# Mutating a minibinder against a DUF6922 domain-containing protein

The target is a DUF6922 domain-containing protein from the Microgenomates group.

Target sequence: MAKLPSFLKRYFWDVKFSNLDSKKRSTYIIERLLELGNINALHWVFKKYPQTTIKQIICQSPALSKKTANFWSLILDIPKNQIRCLQPDFQKIHKAIWPY

Starting binder sequence: SAYEKYTEAMLDLQIIAFQMLKATDDETEKLVKPYLIAIKPKISKEARLAAVKEFKKEMIKIQKAHPELVTPELQKFIDERMAKVEKYAELVKN

In silico complex, binder last:
């Protein structure tokens, strides 16, 4: 099991931290840390995972906030048209699933 | 390398600024523009210095807008990185 360093525990309150596998749960971990991580957590993410993997997750993620996705798209030079949650229709589709 | 340490410090500052700003997309683009210029590997010394100056101006503006978030520890972290960035921009050769 590819364990996470203990200083990341505070970001994963909704799961049993000792059960997180950095290879098997990479999408979940990257999304959470891009959204909420401090500088040390972000340094870890960019050292741990290939930049291509991080870019793909940013493009495909339904879970990143628009502000976070927009910021990282500018930093990592990702065209906005490749990012799902930044598309004009994304809010309409998401609201249809969650009518309240 | 000196360039890699410079770009790492610039990115750290940019992440801090974004996390403090809690801003609209328009403000995010204004925040990131001087950063993107400043980290280019091949620009004139004059262009890099101007971009770093503009970046510092944005950093100061954000710190003033969110004084409750600027602990002494965060201020030290910011000051150390800003000093590295300014030193590189002054000493770099074209």
């Amino acid at each position: 099991m590819a364990k996470l360093p203990s200083f990341l525990k505070r970001y994963f309150w909704d799961v049993k931290f000792s059960n997180l596998d950095s290879k098997k749960r990479s999408t979940y971990i990257i999304e959470r840390l891009l959204e909420l991580g401090n500088i040390n957590a972000l340094h870890w993410v960019f050292k741990k995972y290939p930049q291509t993997t991080i870019k793909q997750i940013i493009c495909q993620s339904p879970a990143l906030s628009k502000k976070t996705a927009n910021f990282w798209s500018l930093i990592l030079d990702i065209p906005k048209n490749q990012i799902r949650c930044l598309q004009p229709d994304f809010q309409k589709i998401h609201k249809a699933i969650w009518p309240y | 390398s000196a360039y890699e340490k410079y770009t790492e410090a610039m990115l750290d500052l940019q992440i801090i600024a974004f996390q403090m700003l809690k801003a609209t997309d328009d403000e995010t683009e204004k925040l990131v523009k001087p950063y993107l210029i400043a980290i280019k590997p091949k620009i004139s010394k004059e262009a890099r210095l101007a971009a770093v100056k503009e970046f510092k101006k944005e950093m100061i503006k954000i710190q003033k807008a969110h004084p409750e978030l600027v602990t002494p520890e965060l201020q030290k972290f910011i000051d150390e990185r800003m000093a590295k960035v300014e030193k590189y921009a002054e000493l770099v050769k074209n």

Every structure and binding outcome here comes from computation, and none has been measured.

## E8L and L11A

Is pairing E8L with L11A in the binder a neutral change for predicted binding?

No, it is highly detrimental, so the starting binder remains the parent sequence. In its first helix, E8 only grazes target H43 and L11 grazes target I75. The mutant cannot be placed reliably on the target, and those light contacts do not explain so large a loss.

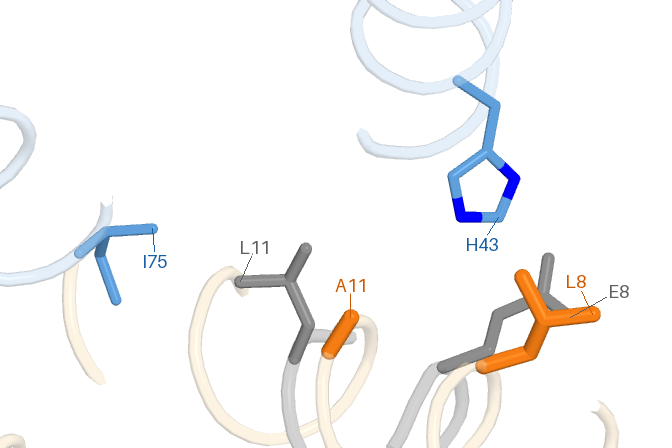
L11A and E8L near target H43 and I75, with old side chains gray, new ones orange and target residues blue. Here and below, any dashes link polar atoms that lie close in one sampled model; only those that persist from model to model count as bonds in the text.

## L11V and V32W

Suppose L11V and V32W are introduced. What happens to modelled binding?

It weakens sharply. V11 brushes target I75, as L11 does. In the binder's second helix, W32 keeps valine's contacts with target F71 and L74 and adds I75, but binder Q14 and T28 lose F71. The bulky ring may crowd its neighbours off this hydrophobic patch.

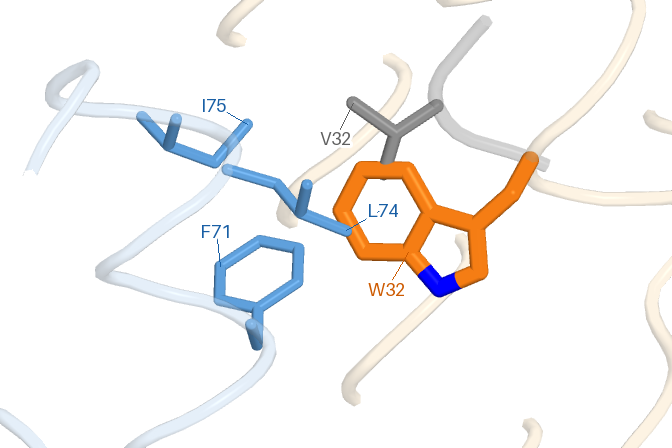
V32W with target F71, L74 and I75.

## T28D and F77M

Do T28D and F77M make the predicted binder–target association less stable?

No, it becomes more stable, and this mutant becomes the parent sequence. T28, in the second helix, rests against target F71, whereas D28 has no lasting contact. In the fourth helix, M77 only skims target I39, where F77 sits firmly. Meanwhile, binder K22 gains a salt bridge to target E35 and hydrogen bonds to T68 and the E35 backbone. These may offset the lost packing, but neither mutation can be credited alone.

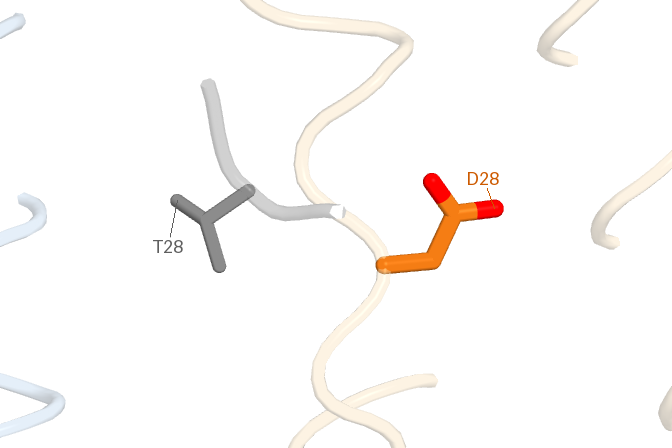
T28D, with the old binder laid onto the new pose and no target residue close enough to draw.

## F18N and D26R

What do F18N and D26R do to predicted affinity for the target?

They lower it greatly. F18, in the first helix, lies across target K67, T68 and F71, while the small, polar N18 retains only F71. Binder position 26 hardly reaches target K67 either way. Losing the aromatic surface is a plausible cause, although placing a positive arginine near that lysine could also hurt.

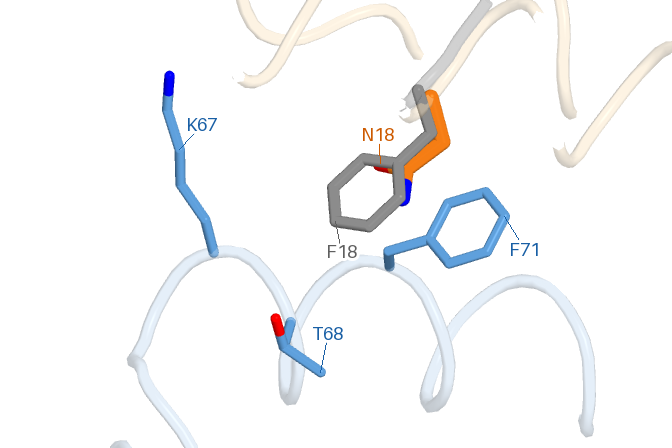
F18N with target K67, T68 and F71.

## Q14I and D25N

What would you expect Q14I and D25N to do to binding strength, if anything?

Probably very little, so the parent sequence stays. I14 meets target F71 and I75 from the first helix, just as Q14 does. In the second helix, uncharged N25 gives up aspartate's salt bridge to target K67. Either that bridge is dispensable or the more hydrophobic residue at 14 compensates.

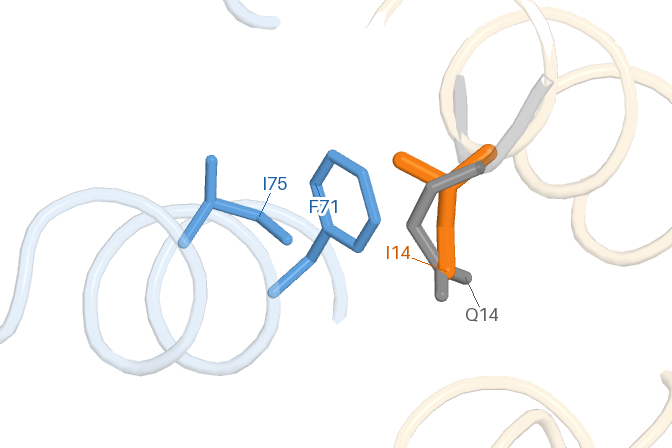
Q14I with target F71 and I75.

## L21F and R81Y

So if I introduce L21F and R81Y, does predicted binding go down?

Yes, it drops. L21, in the first helix, makes no regular contact, whereas F21 leans on target K67 and hydrogen-bonds to it through the backbone. Y81, like R81 in the fourth helix, just brushes target I39. Binder D25 loses its salt bridge to K67 and binder K22 its hydrogen bond to target T68, so the new contacts may merely displace existing ones.

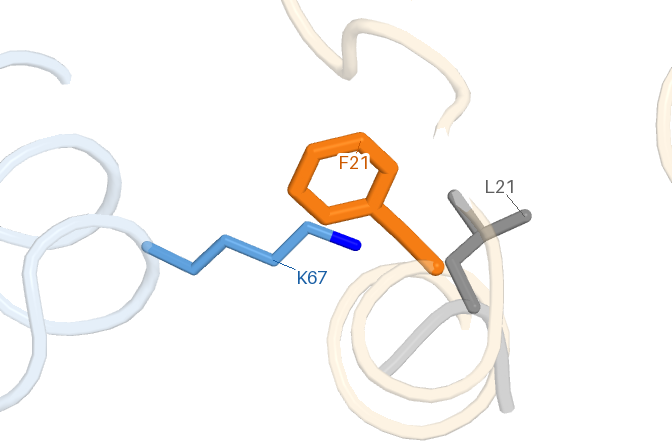
L21F with target K67.

## I15L and R81M

Are I15L and R81M together neutral for computed binding?

No, they are detrimental. I15, in the first helix, nestles against target L42, F71 and W72. L15 keeps these and adds I39, but binder D12 loses I39, and M81 drops arginine's faint contact there. Leucine's different branching may fit this hydrophobic surface less well, though R81M could equally be responsible.

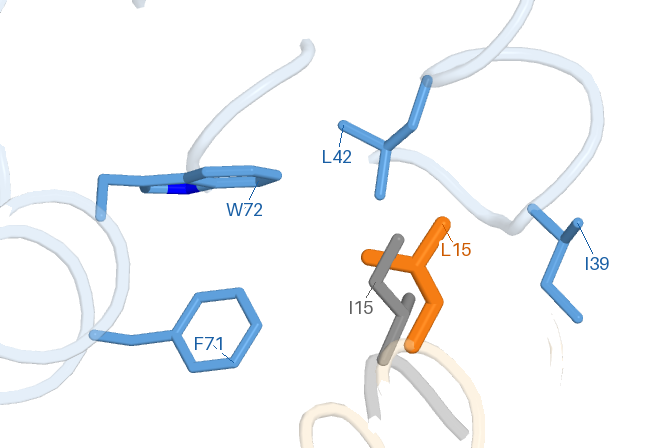
I15L with target I39, L42, F71 and W72.

## F18L and Q19M

Suppose the binder carries F18L and Q19M. How does its predicted binding respond?

It weakens a great deal. L18 keeps target F71 but trades K67 and T68 for I75. Q19, next along the first helix, hydrogen-bonds to the backbone of target loop residue G37. Methionine's side chain cannot replace that bond and settles against F71 instead. Binder K22 also lets go of target E35, suggesting that the helix slips without its ring and polar anchor.

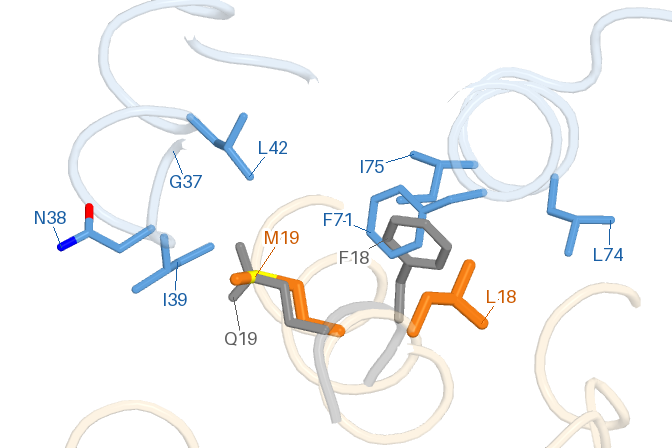
F18L and Q19M, with the old binder laid onto the new pose, beside target G37, N38, I39, L42, F71, L74 and I75.

## Y35F and R81G

Do Y35F and R81G destabilize the modelled complex?

No, its stability is about the same, and the parent sequence is kept. In the second helix, F35 rests on target I75 as Y35 does, so the hydroxyl appears unnecessary. G81 gives up arginine's marginal contact with target I39, which suggests that this contact matters little.

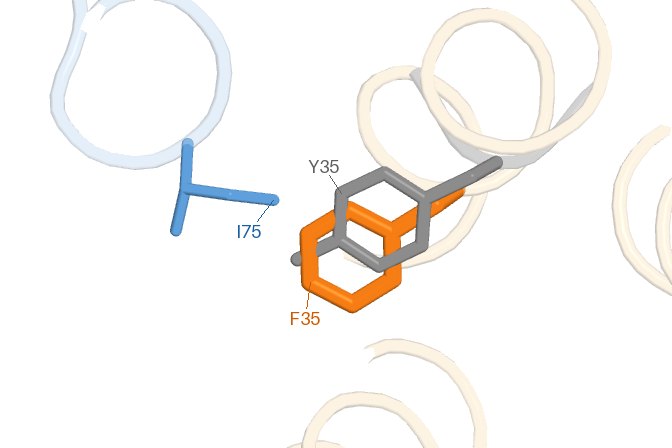
Y35F with target I75.

## D12E and I15V

How do D12E and I15V affect computed affinity?

They reduce it. E12 preserves the first helix's contact with target I39 and its hydrogen bond to target H43. The smaller V15 keeps target L42 and gains I39 but loses F71 and W72. Thinner packing or a strained fit for the longer glutamate could be the cause, and this mutant cannot separate them.

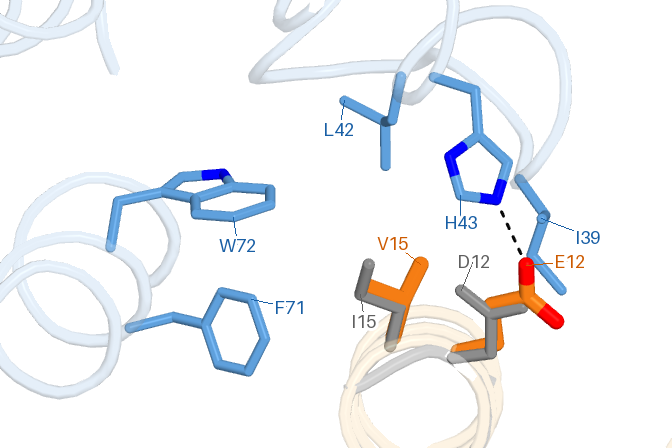
I15V and D12E with target I39, L42, H43, F71 and W72.

## D26Y and Y35M

What effect, if any, would you expect from D26Y and Y35M on the strength of binding?

They probably weaken it severely. In the parent sequence, D26 grazes target K67 and Y35 covers target I75. The mutant has no dependable bound arrangement, so its contacts cannot be read. Replacing a rigid ring with a flexible chain at 35 may contribute, as may the added bulk at 26.

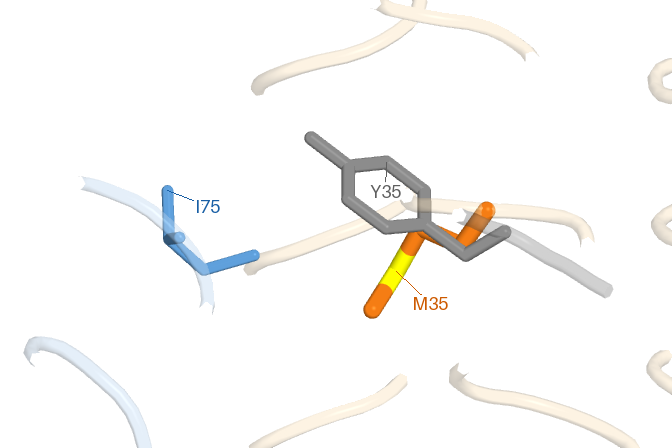
Y35M with target I75.

## I15V and D26N

If I make I15V and D26N, does modelled binding fall?

No, it holds roughly steady, and the parent sequence is unchanged. V15 retains target L42 and F71 while losing W72, and N26 stays at the fringe of target K67. Since valine is tolerated here, suspicion for the earlier loss shifts toward D12E, although D26N could be masking a cost.

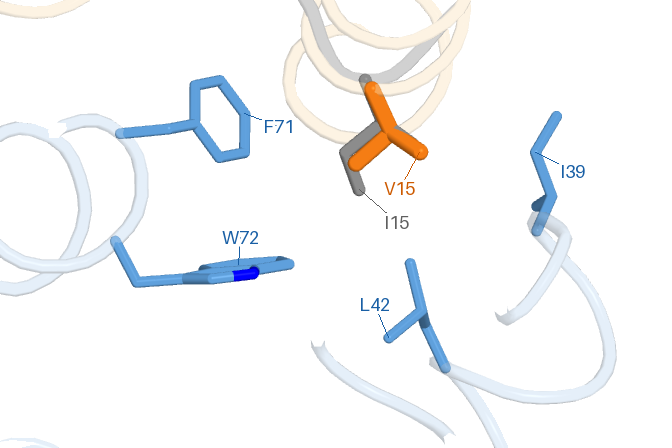
I15V with target I39, L42, F71 and W72.

## Q19V and R81M

Is the combination of Q19V and R81M neutral for predicted binding?

No, it is harmful. V19 only skims target G37 and N38 and has no amide for glutamine's hydrogen bond. M81 again loses touch with target I39. The missing bond to the G37 backbone is a reasonable explanation, but R81M has now appeared in two mutants predicted to be weaker and cannot be cleared.

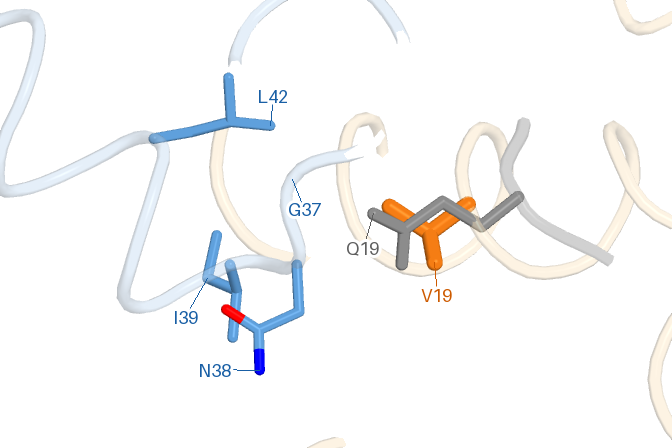
Q19V with target G37, N38, I39 and L42.

## F18W and Y35M

Suppose F18W and Y35M go into the binder. What becomes of its computed binding?

It weakens. W18 stays against target T68 and F71 but loses K67, and M35 hardly reaches target I75, where tyrosine sits snugly. A larger ring at 18 covers no extra residues, and methionine seems a poor substitute for the ring at 35. Either change could account for the decline.

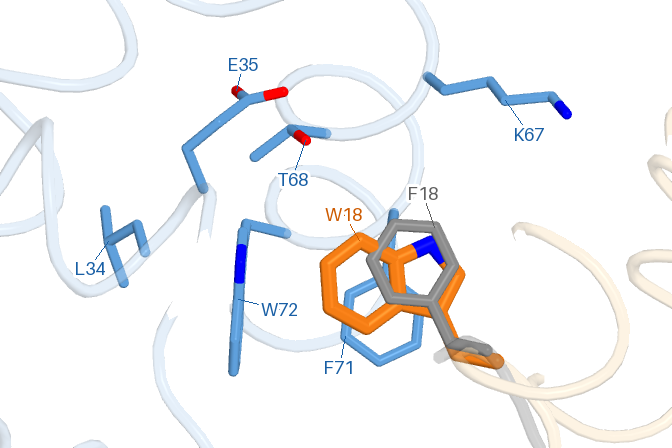
F18W with target L34, E35, K67, T68, F71 and W72.

## E8L and D12R

Do E8L and D12R make the computed association less stable?

Yes, much less stable. L8 presses more closely on target H43 than E8 does, while R12 keeps target I39 but loses the hydrogen bond to H43. Removing both carboxylates and adding a positive charge probably suits the histidine poorly. E8L also features in an earlier large predicted loss, so R12 may not be solely responsible.

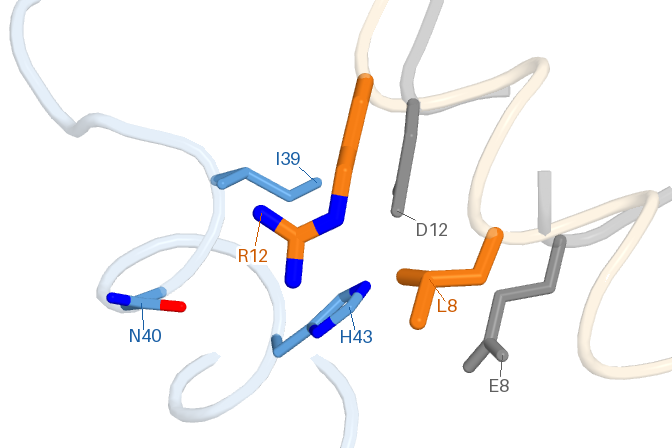
D12R and E8L with target I39, N40 and H43.

## F18V and V32M

What happens to predicted affinity with F18V and V32M?

It falls steeply. In the parent sequence, F18 spans target K67, T68 and F71, and V32 touches target L74. The mutant yields no trustworthy placement on the target. Valine is probably too short to replace the ring, in keeping with the other smaller residues at 18, though M32 may add to the damage.

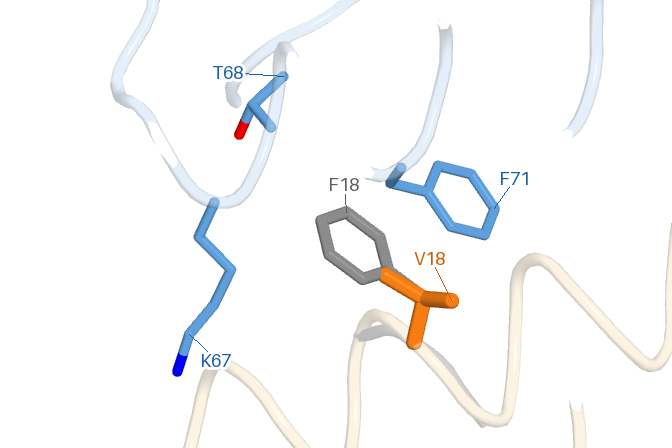
F18V, with the mutant laid onto the earlier design's pose, beside target K67, T68 and F71.

## Y6L and Q14A

What would you expect of binding strength after Y6L and Q14A?

It probably increases, and this mutant becomes the parent sequence. Binder position 6 has no stable target contact before or after. A14 keeps target F71 but gives up I75. Binder L21, T24 and D26 gain backbone hydrogen bonds to target K67, but these also arise in mutants predicted to be weaker, so the contacts do not explain the gain. Alanine's preference for helices may help, as may the change at 6.

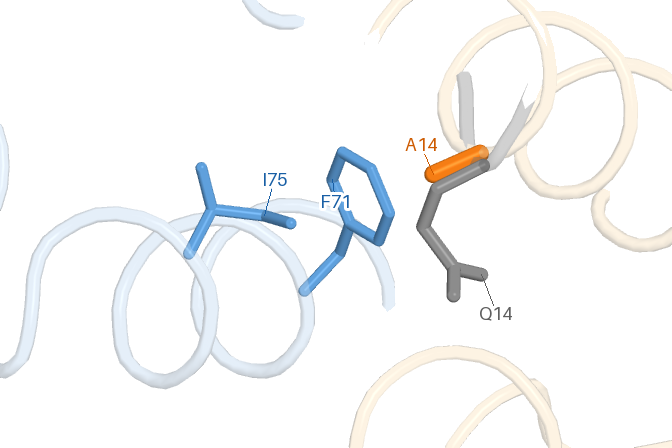
Q14A with target F71 and I75.

## M20N and M59F

So with M20N and M59F, does predicted binding go down?

No, it goes up, and both mutations are kept. Neither position 20 in the first helix nor 59 in the third holds a target contact, before or after. Elsewhere, binder F18 regains target K67, binder A23 hydrogen-bonds to K67 through its backbone, and binder E8 settles on target H43, while binder K22 releases target E35. The benefit is presumably indirect, perhaps through how the binder's helices fit together.

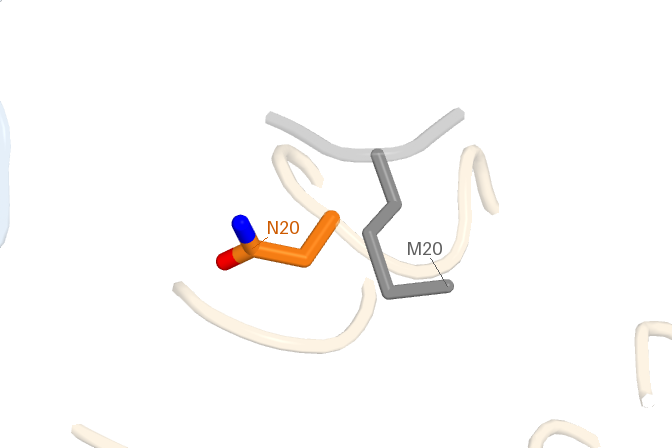
M20N, with no target residue close enough to draw.

## The best design

The best design carries Y6L, Q14A, M20N, T28D, M59F and F77M. It has a confidently modelled interface and is predicted to bind far better than the starting binder.

Final binder sequence: SAYEKLTEAMLDLAIIAFQNLKATDDEDEKLVKPYLIAIKPKISKEARLAAVKEFKKEFIKIQKAHPELVTPELQKMIDERMAKVEKYAELVKN

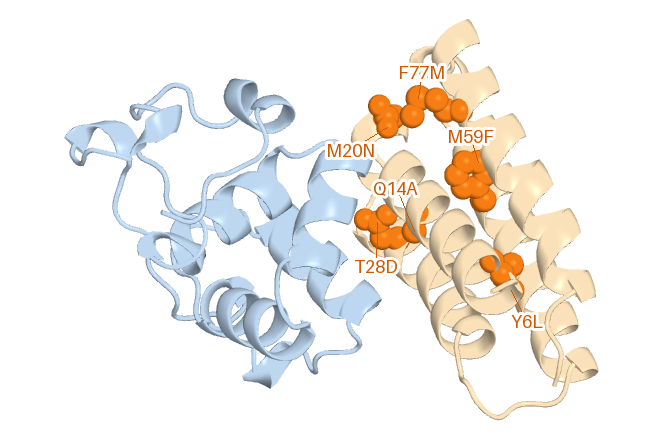
The whole final complex, with the target pale blue, the binder pale orange and side chains that differ from the start as orange spheres.

## What this target wants from a binder

The predictions favor a close hydrophobic fit to target I39, L42, F71, W72, L74 and I75. The binder's first helix supplies a β-branched residue at 15, isoleucine or possibly valine, and phenylalanine at 18, with L11 and I16 alongside. Alanine suffices at 14. The second helix adds a compact valine at 32 and an aromatic ring, tyrosine or phenylalanine, at 35.

Around this patch, the predictions favor specific polar partners: binder D12 for target H43, with binder E8 nearby, and binder Q19 for the target G37 backbone. In the final model, binder D25 and D28 both form salt bridges with target K67, although the charge at 25 appears negotiable.

The changes to avoid are replacing F18, putting tryptophan at 32 or methionine at 35, and removing the polar groups at 8, 12 or 19. Because mutations come in pairs, these are inferences. Extra contacts alone are a poor guide, since every predicted gain includes a position that ends up with little or no contact with the target.